Editing a nanobody against a YtzH-like protein

The starting design is a nanobody (VHH) that sits against a mostly helical surface of its target, a YtzH-like protein from Bacillaceae, chiefly through its CDR2 and CDR3 loops. Every structure and effect on binding described here comes from computation, not experiment.

Target sequence: MTLTTNHLLTLLQDILHEQSSELQADVSEYQQIKRLVKTMMANNSISNETLLQLLPEIYNYGRLGENAQNMEELIHSNKDNIEQWLHAIDETTLQ

Starting design: QVQLVESGGGLVQSGDSLRLSCTASGRAVENLVVGWYRQAPGKRRELVADIFPGDRTFYADSVKGRFTISRDNTKDTVYLQMNSLKPEDTAVYYCNAYDYPLFRDYWGKGTQVTVSS

The two are predicted to dock like this:
Amino acid sequence: MTLTTNHLLTLLQDILHEQSSELQADVSEYQQIKRLVKTMMANNSISNETLLQLLPEIYNYGRLGENAQNMEELIHSNKDNIEQWLHAIDETTLQ
Amino acid sequence: QVQLVESGGGLVQSGDSLRLSCTASGRAVENLVVGWYRQAPGKRRELVADIFPGDRTFYADSVKGRFTISRDNTKDTVYLQMNSLKPEDTAVYYCNAYDYPLFRDYWGKGTQVTVSS
């Protein structure tokens, strides 16, 4: 299956939105955030300047979440950041 | 299908330096995201540093300024230069290569680093 940049962004958006709405997550979701962001950083597929500069922050969020003792607290403390990231993703996607 | 062999671990004293090497076969390292992870006894494995195609790097806060990741594409080798080592750096260090087109990770078997006070 070939994934486009918009597919990768849609998947990332879905995970972040669900985490922010539900205030819960599991390790596999953080692993997926890491892989999605790592892929987009590696293939240089993001041209939107705002989102490009936020990718390292999102990558770090995935790293912290993967090893978090309390995922609800991590999501809560990052709620403003997640909203910023979701907004930047929205501005980058055509749909 | 990527094989990773780590080397350079050992027993050193606090304040010493070590250089870890990770040599890849099967794929060129210039097309992979290569990283070093570490796992201390009783702790989860944590990312230490990554190097991306194009040589962008990422470091964990705990090692920033002390560790440097680099790549020699002619030898398909990634290095972790570890300076000002502390006892809390004691861990098994693992090389990871990520093949981003295939969403596939490869792991080495690890190399022990032990830092005595």

Numbering is sequential along each chain and follows no antibody scheme. In the binder's CDR2, Asp50, Phe52, Arg56 and Phe58 together meet target Lys38, Met41, Ala42 and Tyr59. In CDR3, Tyr98, Tyr100 and Phe103 gather around target Thr39, while Asp105 forms a salt bridge with target Arg35.

Round 1 makes Y100G, removing a CDR3 ring that rests on target Thr39, Ala42 and Asn43. The predicted change in binding is an increase, and the variant becomes the current lead. Gly100 only grazes those residues, while binder Arg56 gains target Pro56 and binder Phe52 loses target Ala42. This spot, where a target helix gives way to a loop, may suit a flexible backbone better than a side chain.

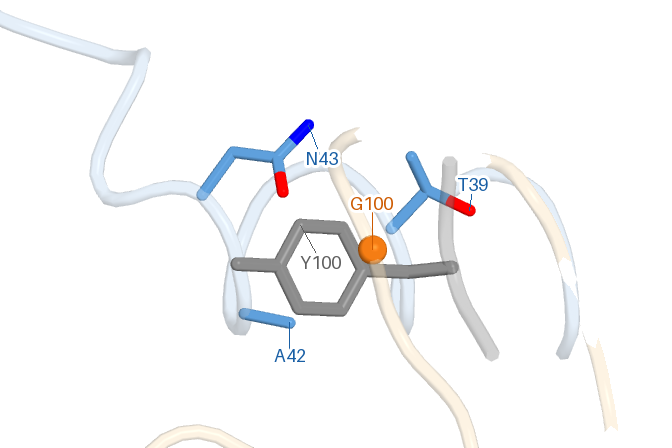
Y100G beside target Thr39, Ala42 and Asn43, with the old side chain in gray, the new residue in orange and the target's residues in blue. These views use one predicted model apiece and draw its polar contacts as dashes; the text counts only contacts that most of the models share.

Round 2 makes Y98F in CDR3, where the tyrosine lies against target Arg35, Lys38 and Thr39 and hydrogen-bonds to Thr39. In the presence of Y98F, predicted binding appears diminished. Phe98 keeps Lys38 and Thr39 but loses the hydrogen bond and the Arg35 contact, so in this version of the loop the hydroxyl probably helps seat the ring.

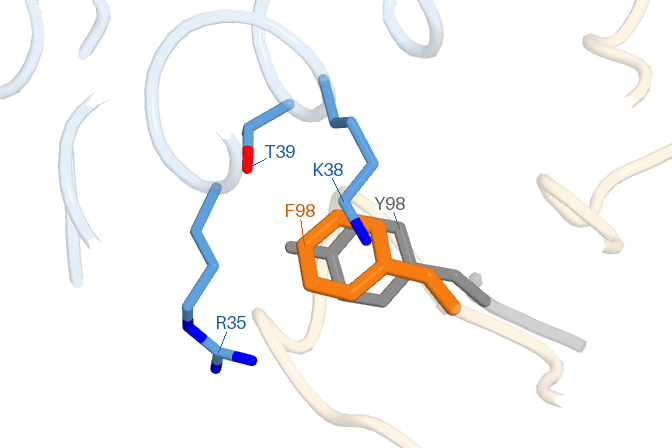
Y98F with target Arg35, Lys38 and Thr39.

Round 3 makes F52P, replacing a CDR2 ring that touches target Lys38, Met41 and Tyr59. In this variant, modelled recognition of the target is far poorer than in the current lead. Pro52 finds no lasting contact, and the binder sits differently. Losing a broad nonpolar surface and constraining the backbone could both contribute.

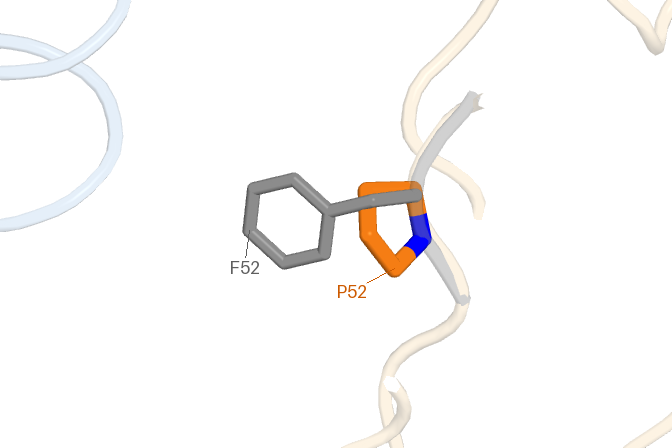
F52P, with the old binder laid onto the new pose and no target residue near enough to draw.

Round 4 makes F58Y in CDR2, where the phenylalanine nestles among target Met41, Pro56, Tyr59 and Arg63. The computed interaction with the target is greatly weakened. Tyr58 keeps all of these except Arg63, a modest change that hardly explains so large an effect. The added hydroxyl may be costly to bury here.

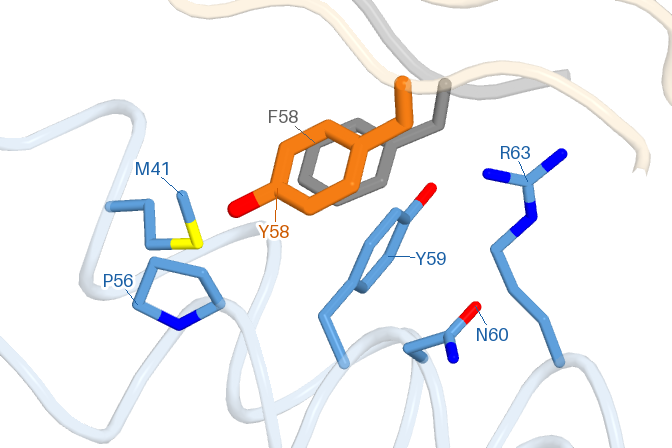
F58Y among target Met41, Pro56, Tyr59, Asn60 and Arg63.

Round 5 makes F58S, putting a small polar residue in place of the same ring. The predicted change in binding is a large decrease. Ser58 only brushes target Tyr59 and Arg63, although binder Arg56 picks up target Met41. Serine likely leaves the largely nonpolar patch unfilled.

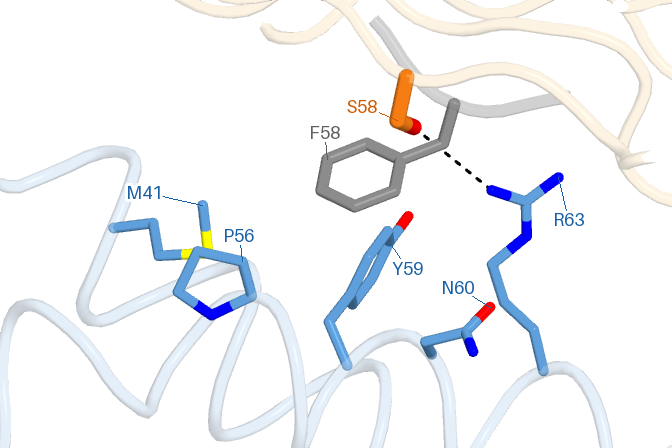
F58S among target Met41, Pro56, Tyr59, Asn60 and Arg63.

Round 6 combines F58V, Y98F and P101L. Binder Phe58 and Tyr98 start with the contacts described above, and Pro101 in CDR3 touches target Asn43. With these edits, predicted binding appears sharply diminished. The complex cannot be modelled reliably, so there are no new contacts to read. Losing the ring at 58 is a plausible cause, but the edits cannot be separated.

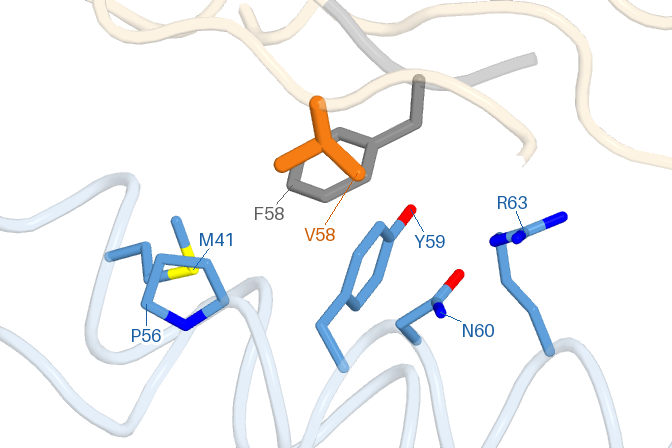
F58V with target Met41, Pro56, Tyr59, Asn60 and Arg63.

Round 7 makes D50P in CDR2, where the aspartate hydrogen-bonds to target Tyr59 and forms a salt bridge with target Arg63. Recognition of the target is predicted to be far poorer than in the current lead. The binder's placement becomes uncertain. Proline can supply neither polar interaction and may also distort the strand.

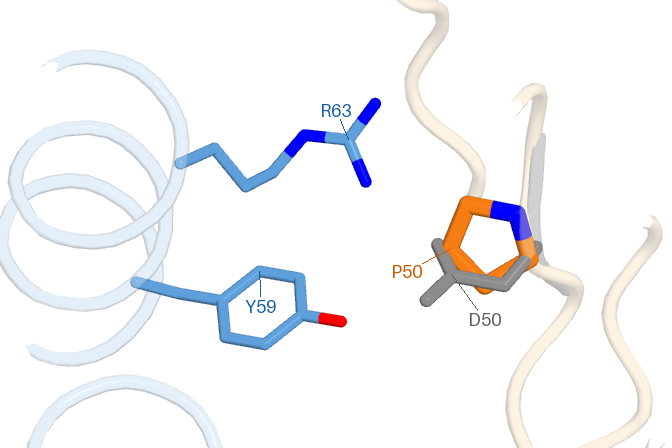
D50P laid onto the earlier design's pose, with target Tyr59 and Arg63.

Round 8 combines R56I in CDR2 with P101Y and L102T in CDR3. Binder Arg56 touches target Pro56, binder Pro101 touches target Asn43, and binder Leu102 has no consistent partner. The modelled interaction is strengthened, and all three edits pass into the current lead. Ile56 lies against target Met41, Tyr101 rests on target Asn43 and hydrogen-bonds to its backbone, and Thr102 stays unengaged. The backbone of binder Gly100 also bonds to Asn43, and binder Val33 reaches target Ala42. Both the nonpolar pairing and the new bonds may help, though no single edit can be credited.

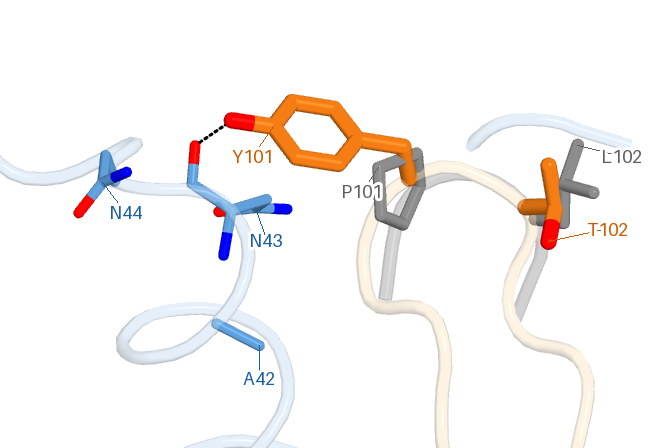
P101Y and L102T near target Ala42, Asn43 and Asn44.

Round 9 makes G100T at the glycine whose backbone now bonds to target Asn43. The predicted change in binding is a steep decrease. Thr100 touches target Ala42 and bonds to Asn43, and the binder's framework gains contacts. However, binder Tyr101 loses its bond to the Asn43 backbone, and binder Val33 and Ile56 leave target Ala42 and Met41, respectively. Making room for the branched side chain seems to shift the binder.

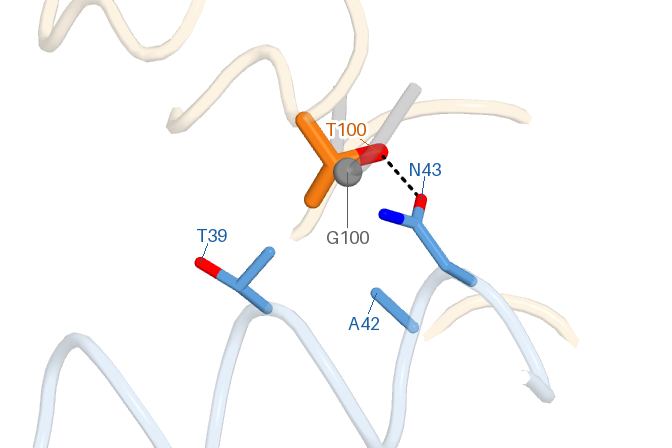
G100T beside target Thr39, Ala42 and Asn43.

Round 10 makes G100N at the same glycine beside target Asn43. In its presence, computed binding appears greatly diminished. Asn100 meets target Thr39 and Ala42 and bonds to Asn43, but binder Tyr101 again loses its bond to the target backbone, and binder Tyr98 no longer presses on Thr39. The new side chain apparently makes its contacts at its neighbours' expense.

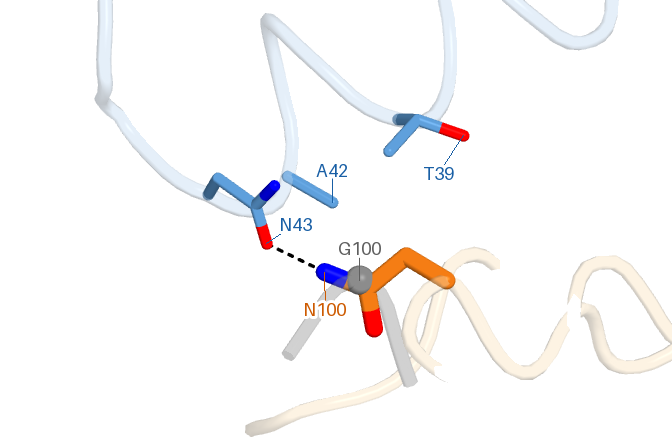
G100N beside target Thr39, Ala42 and Asn43.

Round 11 makes Y98R, replacing the ring that spans target Arg35, Lys38 and Thr39. Modelled recognition is far poorer than in the current lead. No dependable arrangement of the complex emerges, but a positive charge between the target's arginine and lysine would likely be repelled.

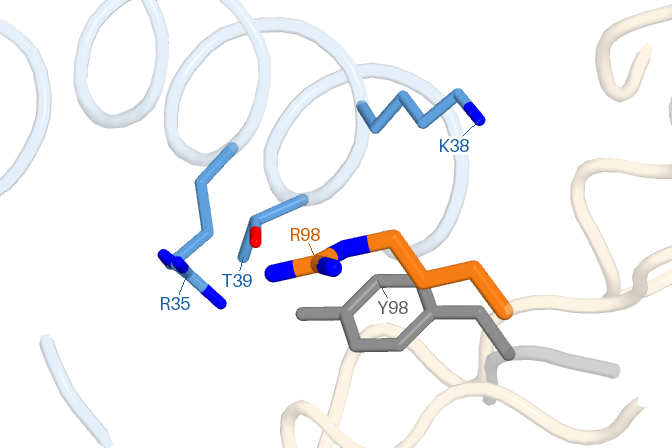
Y98R with target Arg35, Lys38 and Thr39.

Round 12 makes G100S, adding a small side chain where the binder's backbone bonds to target Asn43. The predicted interaction is weakened. Ser100 touches target Thr39 and some contacts appear elsewhere, but the bonds from binder positions 100 and 101 to Asn43 are gone. The penalty is milder than with threonine or asparagine, which fits a site short of space.

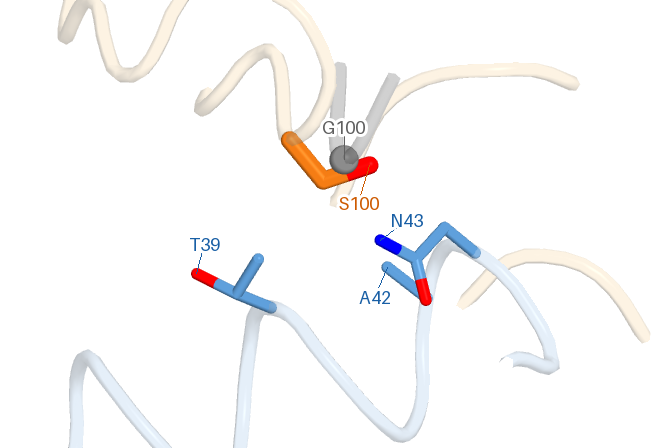
G100S beside target Thr39, Ala42 and Asn43.

Round 13 makes F103Q in CDR3, where the ring now touches only target Thr39. The predicted change in binding is an increase, and the edit joins the current lead. Gln103 lies against target Thr2 and Thr39, hydrogen-bonds to the backbone of target Leu3, and bonds through its own backbone to target Arg35. Binder Tyr101 also gains a bond to target Asn44. An amide probably suits the exposed backbone near the target's N-terminus better than a nonpolar ring does.

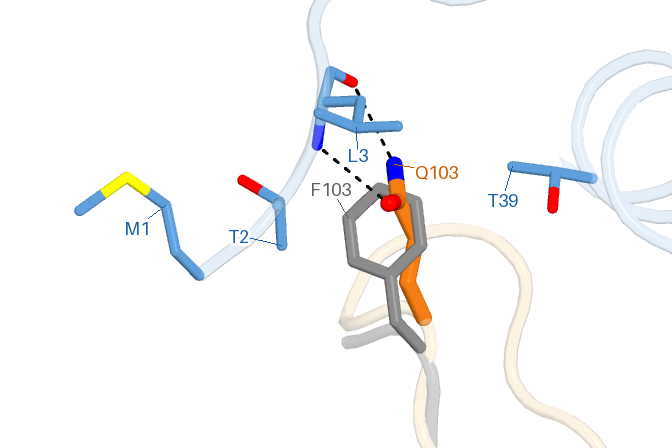
F103Q with target Met1, Thr2, Leu3 and Thr39.

Round 14 makes Y98F again, now on the current lead, where the tyrosine still touches target Arg35, Lys38 and Thr39 and bonds to Thr39. In the presence of Y98F, predicted binding appears essentially unaffected, and Tyr98 stays. Phe98 loses the hydrogen bond, but this time keeps Arg35 and adds target Ala42. That packing may offset the loss, suggesting that the hydroxyl's value depends on the surrounding residues.

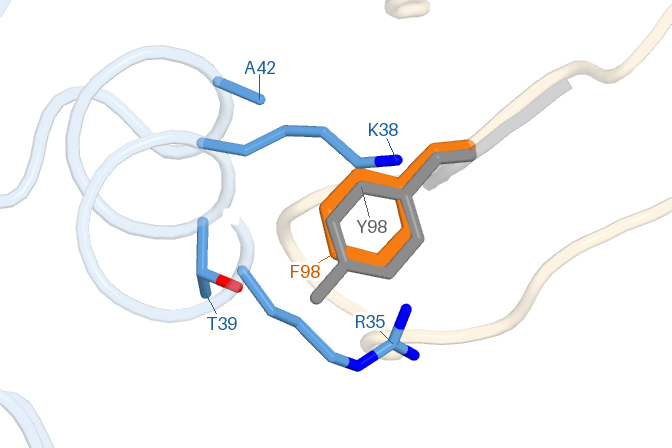
Y98F with target Arg35, Lys38, Thr39 and Ala42.

Round 15 combines I56W, Y98V and D105S. Binder Ile56 touches target Met41, Tyr98 sits as before, and binder Asp105 pairs with target Arg35. In this variant, computed recognition is far poorer than in the current lead. Trp56 reaches target Met41 and Pro56, but Val98 keeps only target Lys38, and Ser105 loses the salt bridge. Binder Tyr101 and Gln103 also shed hydrogen bonds, while new polar contacts form at Lys38. A looser CDR3 is a likely cause, though each edit's share is unknown.

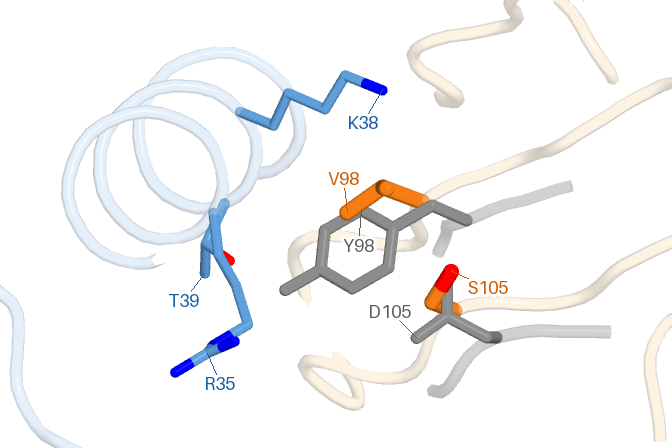
Y98V and D105S with target Arg35, Lys38 and Thr39.

Round 16 makes F58L, putting an aliphatic side chain where the ring meets target Met41, Pro56, Tyr59 and Arg63. The modelled interaction is greatly weakened. Leu58 retains only target Tyr59, and binder Tyr101 loses its hold on target Asn43 and Asn44. Being hydrophobic seems insufficient here without the ring's flat shape and reach.

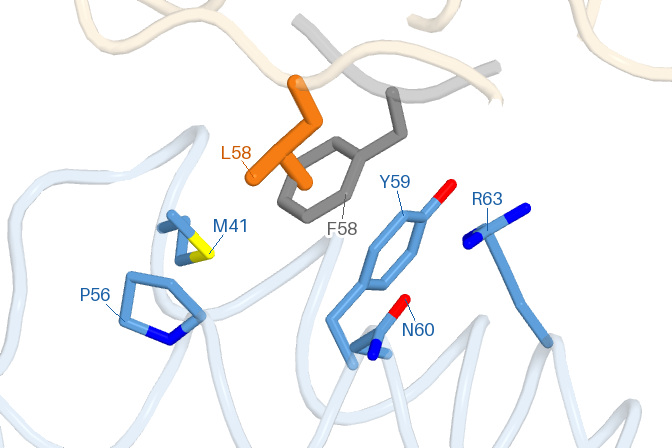
F58L among target Met41, Pro56, Tyr59, Asn60 and Arg63.

The best design overall comes from round 13 and carries R56I, Y100G, P101Y, L102T and F103Q. It is predicted to bind far better than the starting design, and its interface is modelled with confidence.

Final design: QVQLVESGGGLVQSGDSLRLSCTASGRAVENLVVGWYRQAPGKRRELVADIFPGDITFYADSVKGRFTISRDNTKDTVYLQMNSLKPEDTAVYYCNAYDGYTQRDYWGKGTQVTVSS

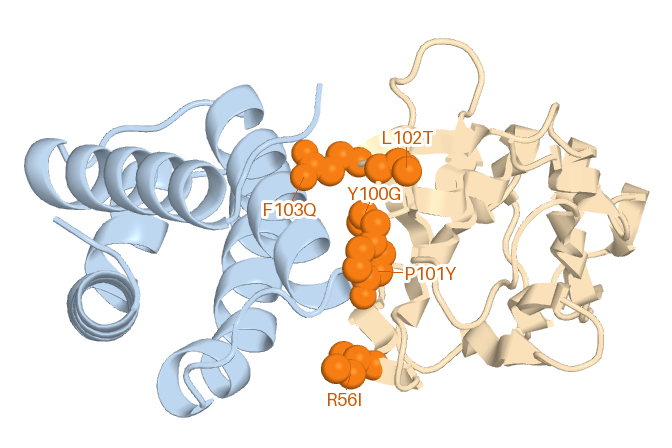
The whole final complex, with the target pale blue, the binder pale orange and the side chains that differ from the start as orange spheres.

In the binder's CDR2, the predictions favor phenylalanine at 58 against target Met41, Pro56, Tyr59 and Arg63, with Phe52 covering target Lys38, Met41 and Tyr59, and Asp50 bonding to that tyrosine. In CDR3, they favor an aromatic ring at 98 over target Arg35, Lys38 and Thr39, glycine at 100, and glutamine at 103 reaching the target's N-terminal backbone. A nonpolar Ile56, a hydrogen-bonding Tyr101 and an acidic Asp105 facing target Arg35 also fit, though these binder positions are tested only in combined edits. The predictions argue against proline at 50 or 52, a smaller or hydroxyl-bearing residue at 58, a positive charge at 98, and a side chain at 100, even one that makes contacts of its own.